# Nanobody variants against a Neobacillus BRCT domain-containing protein

The target was a BRCT domain-containing protein from Neobacillus: MFDDNHTFFDKIIVFIGELQQLEIKTAMQKVVDLGGVIKSGVSSKTHYLVIGIQDKSLVCEDGLSTEGEKAYDLINKEINIKVINESQFMSLIGYL

The starting nanobody, numbered sequentially rather than by an antibody scheme: DVQLVESGGGLVQPGGSLRLSCAASGDLSGIVNMGWYRQAPGKQRELVATIDRNGDTHYADSVKGRFTISRDNAKNTVYLQMNSLRPEDTAVYYCNAQKLSRSLRLYDYWGQGTLVTVSS

The two are predicted to dock like this:
């Protein structure tokens, strides 16, 4: 009998940017295989935010986009949202 | 803009214990994680343990049950209690802090490292 309560089980995960060690589609499939839910944007319901290499086209030199500013503010207010990089993500899914 | 200073490394016999400290100073706003990584000669730097804003911890499988990460928020200091040390724990241990920028980039800050040698 295996424990289906992996860290990502019934958790909402959001990816921002590209991963270097793993294709983003493969990472998303692994999350789904572990019982997690993929969403496209950060919300107050987000449990994990995985930040890879950010595409510079998402953020202007002269300021943050409205979506970026809202996401940043939300993340700072919601300390329960766990912000991790690719290495931490890989460790959680058992590849490290 | 974040400075990390590790201490507590040294030479210890197998089965022994050490406690590493990492004092953080500078602009600590936006830090979302702190942790410890290690690098043995000829190997890549690897994750050892992390602690997040809520105090939730994560450990590499190789150290679970032997190492404990903790934090004293009043002192801006993170600790790694290392028990039941083995020769394979020999490495330079690095403190890490991760800051989230307003552009949603995650920046890593590193200390200079502290050497831990586990040998007879």

All structures and effects on binding described here were computed, and none was measured.

## CDR3 and CDR1 near Asn85 and Tyr72

The first variant changed the nanobody's glutamine 98 to leucine and tyrosine 107 to aspartate, both in CDR3. It was predicted to improve binding and became the baseline. Gln98 had hydrogen-bonded to target Gln88, whereas Leu98 lay against target Asn85, and binder Asn33 bonded to Gln88 instead of the target's Val83 backbone. Position 107 made no lasting contact in either form. Better packing may have helped, but the two changes were not separated.

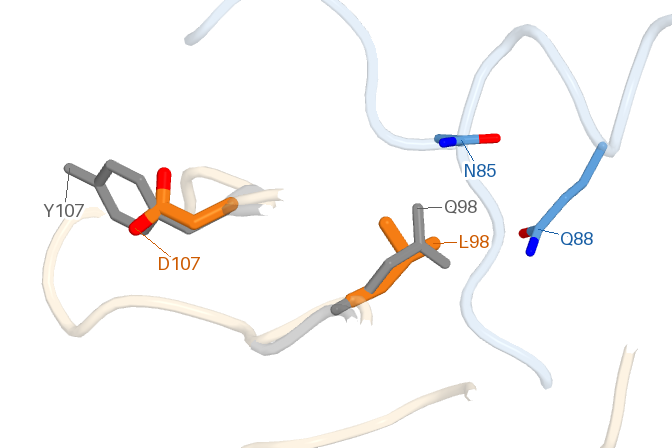
Glutamine 98 to leucine and tyrosine 107 to aspartate with target Asn85 and Gln88, showing old side chains in gray, new ones in orange and target residues in blue. Throughout, dashed lines are the polar contacts of just the one model drawn; the text counts only contacts that most of the models share.

Changing glycine 30 to asparagine in CDR1 and aspartate 108 to proline in CDR3 left predicted binding about the same, and the baseline stood. Asn30 only grazed target Tyr72 and Asn76, where glycine had made no sustained contact, and Pro108 gave up a faint contact with target Asn85. Both positions appeared peripheral.

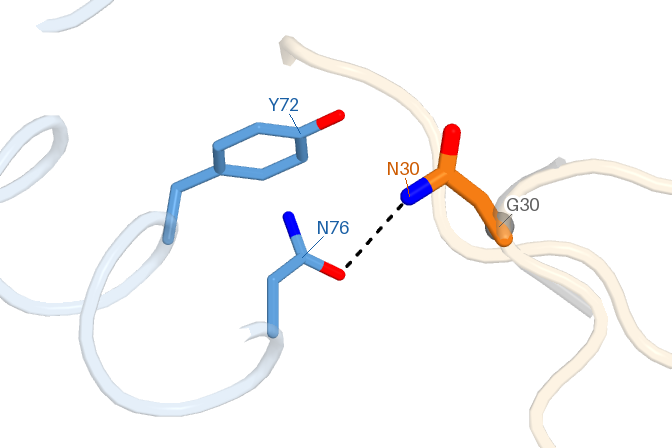
Glycine 30 to asparagine, with target Tyr72 and Asn76.

## CDR2 and the loop around Ile79

Arginine 53 to threonine and histidine 58 to valine, both in CDR2, were predicted to impair binding severely and were not kept. Arg53 had hydrogen-bonded to the target backbone at Ile75, Glu78 and Ile81 while resting against Ile79. Arginine's long side chain can donate to several carbonyls at once, and the short threonine held none of these contacts. Val58 still met target Leu92 but lacked histidine's bond to Ser91. The salt bridge from binder Asp52 to target Lys82 also disappeared.

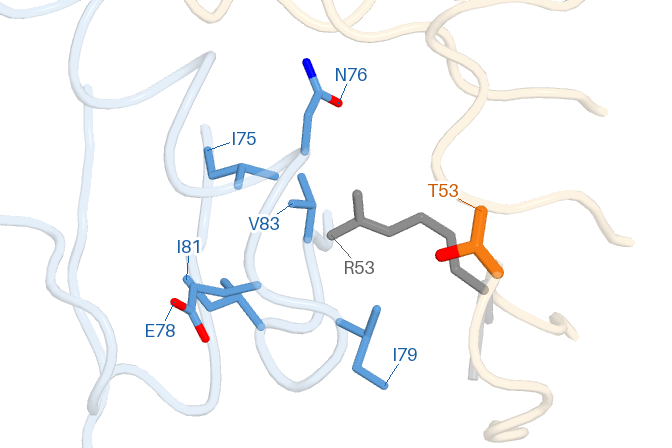
Arginine 53 to threonine, with target Ile75, Glu78, Ile79 and Ile81.

The next variant changed arginine 53 to tryptophan and, in CDR3, arginine 105 to tyrosine. Predicted binding was greatly impaired, so the baseline remained. Trp53 stayed against target Ile79 but formed none of the backbone bonds, suggesting that bulk could not replace arginine's donors. Tyr105 settled against target Gln54 and Lys56, where arginine had only brushed Gln54, while binder Ser103 lost its bonds to Gln54.

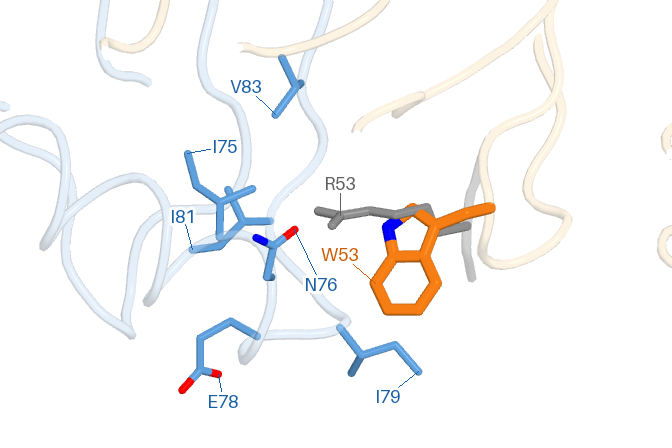
Arginine 53 to tryptophan, with target Ile75, Glu78, Ile79 and Ile81.

## The strand from Lys82 to Ile84

In CDR3, serine 101 to asparagine with leucine 106 to phenylalanine was predicted to impair binding sharply and was discarded. Position 101 skimmed target Tyr72 in both forms. Phe106 retained leucine's contacts with target Ile51, Val83 and Asn85 and added Ile84, but binder Leu100 exchanged its contact with target Tyr72 for one with Ile51. The larger ring may have crowded a hydrophobic patch that leucine already filled.

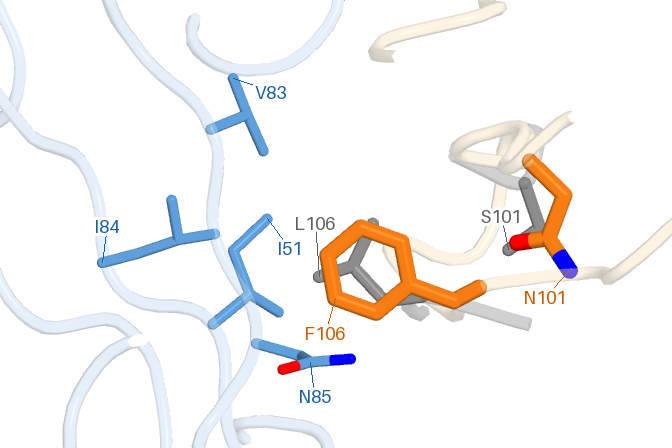
Leucine 106 to phenylalanine and serine 101 to asparagine, with target Ile51, Val83, Ile84 and Asn85.

Aspartate 52 to asparagine in CDR2, together with aspartate 108 to leucine, had little predicted effect and was not adopted. The neutral Asn52 lay alongside target Lys82 without the former salt bridge, and Leu108 touched target Asn85 as lightly as aspartate had. That bridge seemed dispensable, perhaps because binder Asp56 still paired with the same lysine.

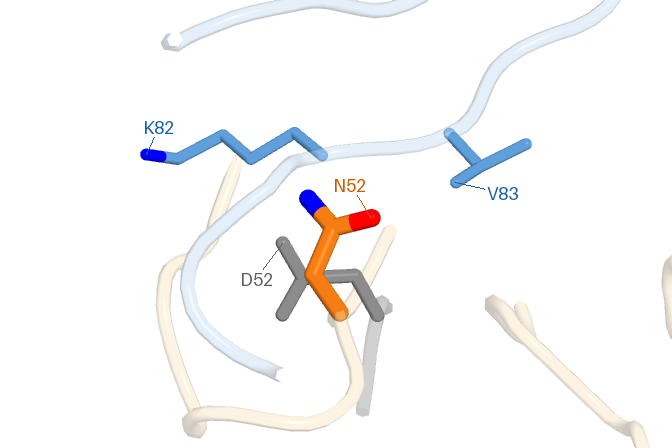
Aspartate 52 to asparagine, with target Lys82 and Val83.

Changing asparagine 33 to leucine in CDR1 and aspartate 56 to tyrosine in CDR2 brought a large predicted impairment, and neither was retained. Leucine could not reproduce the hydrogen bond from Asn33 to target Gln88 and scarcely reached that residue. Tyr56 still lay against target Lys82 but had no charge for a salt bridge. Either polar loss could have been responsible.

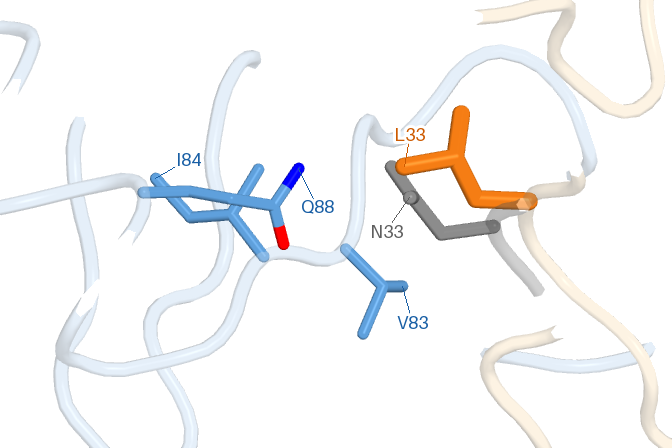
Asparagine 33 to leucine, with target Val83, Ile84 and Gln88.

Valine 32 to serine in CDR1 and threonine 50 to serine in CDR2 were predicted to impair binding, leaving the baseline in place. Ser32 remained against target Val83 and added a hydrogen bond to its backbone, while Ser50 kept only a trace of threonine's contact with target Gln88. Both changes removed nonpolar surface, for which the new bond apparently did not compensate.

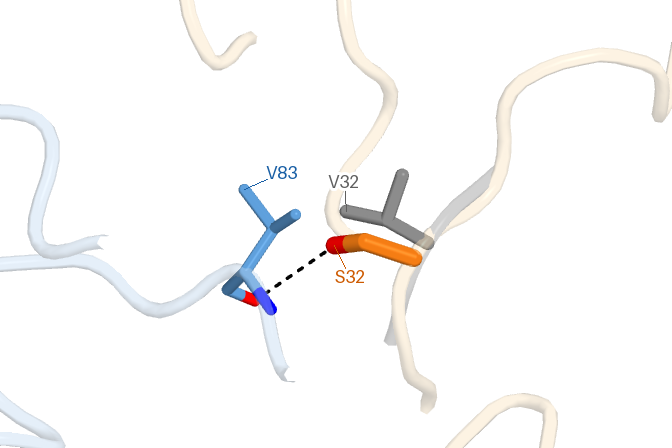
Valine 32 to serine, with target Val83.

Within CDR2, arginine 53 to glycine and aspartate 56 to valine were also predicted to impair binding and were dropped. Gly53 lost arginine's hold on the target loop, and Val56 touched target Lys82 without a salt bridge. The contacts did not explain why the penalty was smaller than in the other variants lacking Arg53.

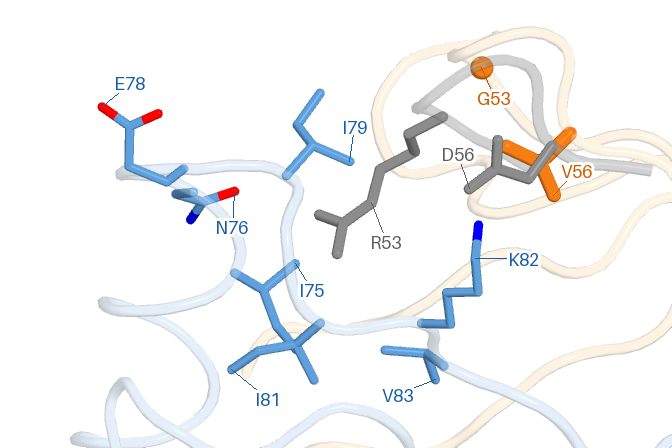
Arginine 53 to glycine and aspartate 56 to valine, with target Ile75, Glu78, Ile79, Ile81 and Lys82.

## The Tyr72 helix and the surroundings of Asn85

A variant with asparagine 33 to threonine and, in CDR3, leucine 100 to histidine was predicted to impair binding markedly and was set aside. Thr33 lost the bond to target Gln88, making only glancing contact there and at Val83. His100 preserved leucine's contacts with Tyr72 and Ile75 on the target helix and gained a hydrogen bond to Asn76. A polar ring may have suited this hydrophobic surface poorly, though the loss of Asn33 could equally account for the result.

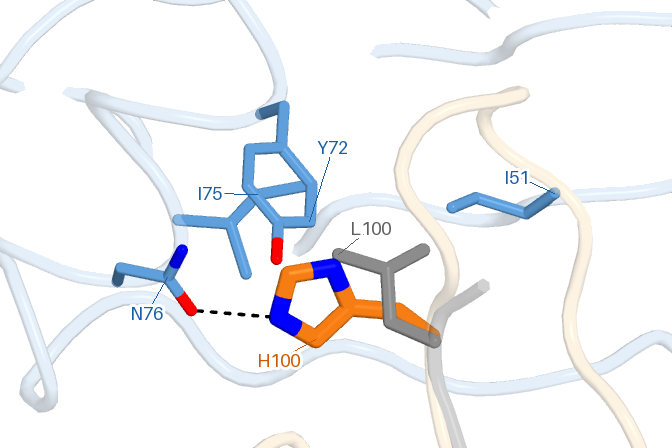
Leucine 100 to histidine, with target Tyr72, Ile75 and Asn76.

Serine 101 to threonine with aspartate 108 to phenylalanine was predicted to impair binding, so the baseline was unchanged. Thr101 remained at the fringe of target Tyr72, and Phe108 made fuller contact with target Asn85 than aspartate had. These contacts offered no clear reason for the decline.

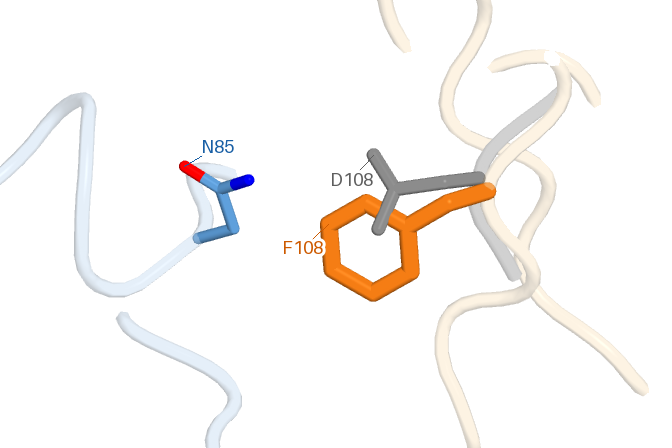
Aspartate 108 to phenylalanine, with target Asn85.

Changing leucine 98 to glutamate and aspartate 107 back to tyrosine made little difference to predicted binding and was not carried forward. Glu98 lay against target Asn85, as leucine had, and also hydrogen-bonded to it, while Tyr107 stayed clear of the target. This suggested that contact with Asn85 mattered more than hydrophobicity at position 98, and that Asp107 was not essential.

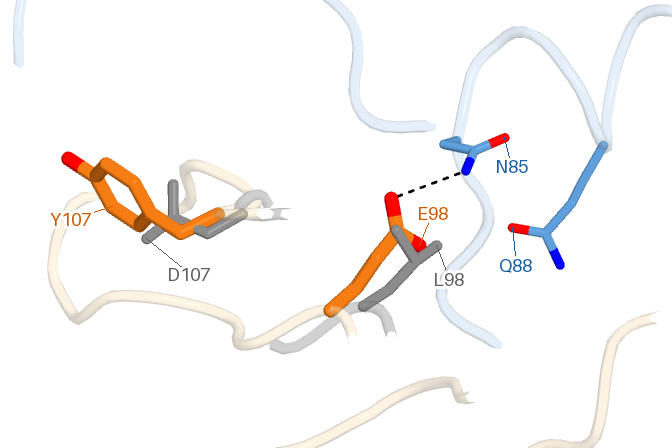
Leucine 98 to glutamate and aspartate 107 to tyrosine, with target Asn85 and Gln88.

## CDR2 around Lys82 and CDR3 along the helix

With histidine 58 to glutamate and aspartate 108 to proline, predicted binding was essentially unchanged, and the baseline held. Glu58 traded histidine's contacts with target Ser91 and Leu92 for a hydrogen bond to target Tyr48, and Pro108 again left the interface. The tolerance at position 58 pointed to Arg53 as the likelier loss in the earlier variant that changed both.

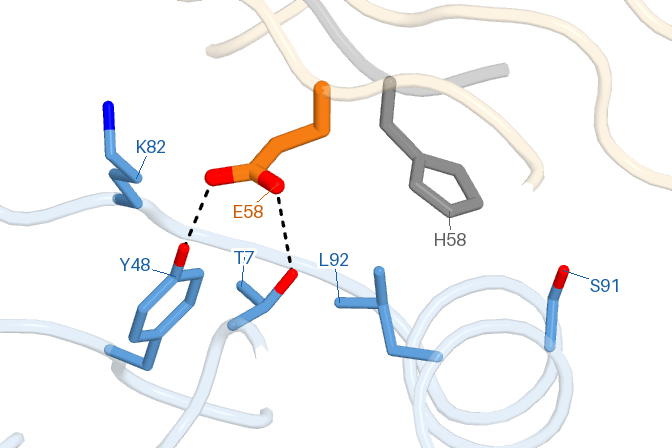
Histidine 58 to glutamate, with target Tyr48, Ser91 and Leu92.

Aspartate 52 to phenylalanine, combined with arginine 105 to glutamate, was predicted to improve binding, and this variant became the baseline. Phe52 replaced the salt bridge with nonpolar contact against target Lys82 and Ile84, and nearby binder Asn54 gained packing against target Ile79 and Asn80. Glu105, like arginine, only brushed target Gln54. An aromatic ring covering the lysine's aliphatic stem and the isoleucine was a plausible source of the gain, although the charge reversal at 105 may have contributed.

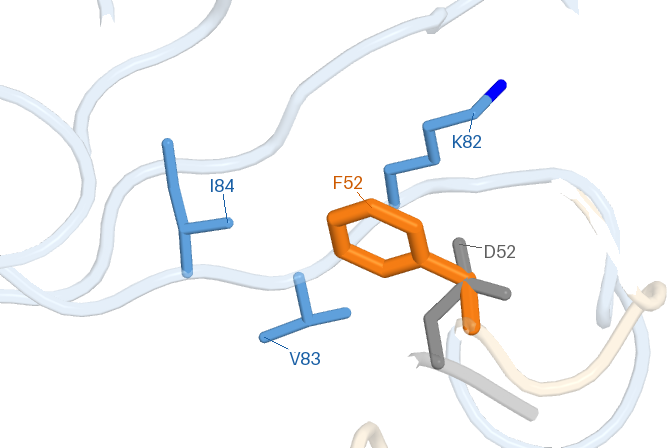
Aspartate 52 to phenylalanine, with target Lys82, Val83 and Ile84.

In CDR3, leucine 100 to lysine and leucine 104 to isoleucine were predicted to impair binding relative to this new baseline and were not kept. Lys100 maintained contact with target Tyr72 and Ile75 and bonded to Asn76, as histidine had. Ile104 still met target Leu64, Gly68 and Tyr72 but exchanged Leu58 for Ile51 and Gln54, and binder Arg102 lost contact with Tyr72. A charge beside hydrophobic residues, or the altered branching at 104, may have worsened the fit.

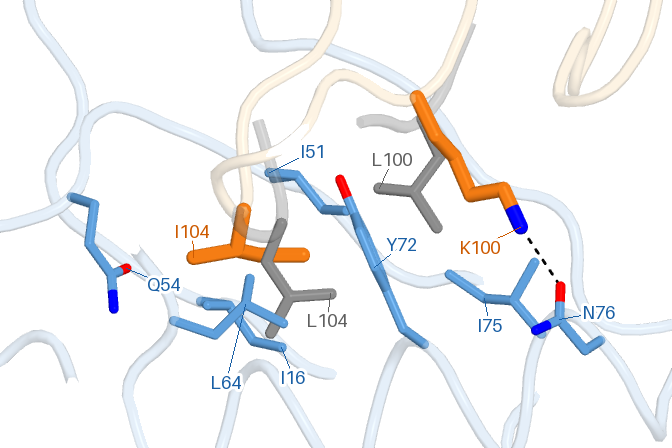
Leucine 104 to isoleucine and leucine 100 to lysine, with target Ile51, Gln54, Leu64, Tyr72, Ile75 and Asn76.

Aspartate 56 to glutamate with aspartate 108 to leucine was predicted to leave binding much as it was, and the baseline was retained. Glu56 preserved both the packing and the salt bridge with target Lys82, while Leu108 remained marginal at target Asn85. Either acidic side chain appeared to serve at position 56.

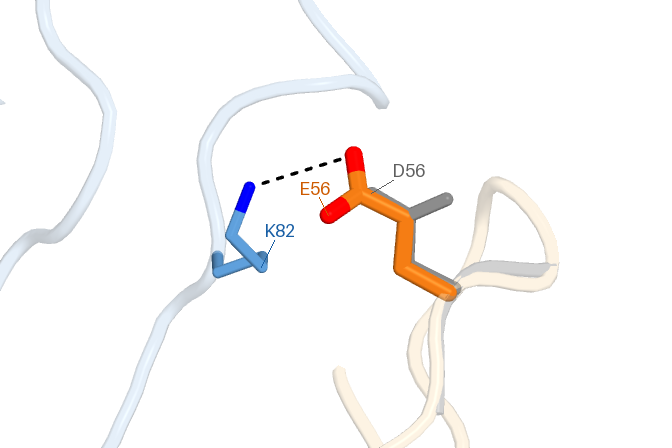
Aspartate 56 to glutamate, with target Lys82.

## The resulting interface

The best design carried glutamine 98 to leucine, tyrosine 107 to aspartate, aspartate 52 to phenylalanine and arginine 105 to glutamate. It was predicted to bind far better than the starting nanobody, with a confidently modelled interface.

Its sequence was: DVQLVESGGGLVQPGGSLRLSCAASGDLSGIVNMGWYRQAPGKQRELVATIFRNGDTHYADSVKGRFTISRDNAKNTVYLQMNSLRPEDTAVYYCNALKLSRSLELDDYWGQGTLVTVSS

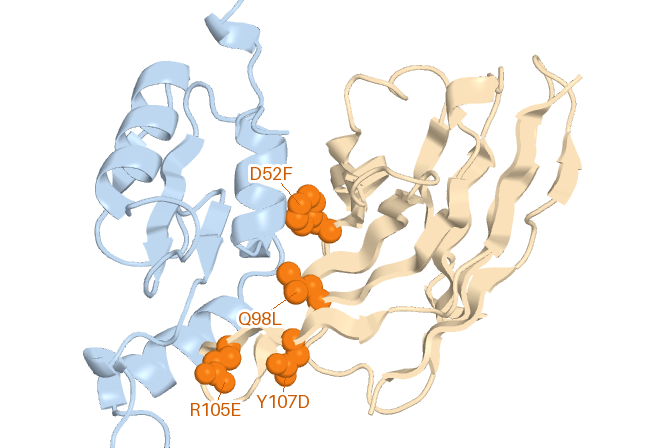
The final complex, with the target in pale blue, the nanobody in pale orange and side chains that differ from the start as orange spheres.

Because changes came in pairs, the preferences at single positions remained inferences. In CDR2, the predictions favored Arg53 donating hydrogen bonds to the backbone of the target loop around Ile79, an aromatic residue at 52 over target Lys82 and Ile84, and an acid at 56 to pair with that lysine. In CDR1, they favored Val32 against target Val83, and Asn33 bonding to target Gln88 and the Val83 backbone.

In CDR3, they favored leucines at 100, 104 and 106 across the hydrophobic surface that includes target Ile51, Leu58, Leu64, Tyr72, Ile75 and Val83, with leucine or glutamate at 98 against target Asn85. Binder positions 30, 58, 107 and 108 tolerated at least some substitutions.

The predictions argued against replacing Arg53 or Asn33, removing the charge at 56, or trimming positions 32 and 50 to serine. Variants with a polar residue at 100, isoleucine at 104, phenylalanine at 106 or 108, or a larger residue at 101 also fared worse, often despite making additional contacts.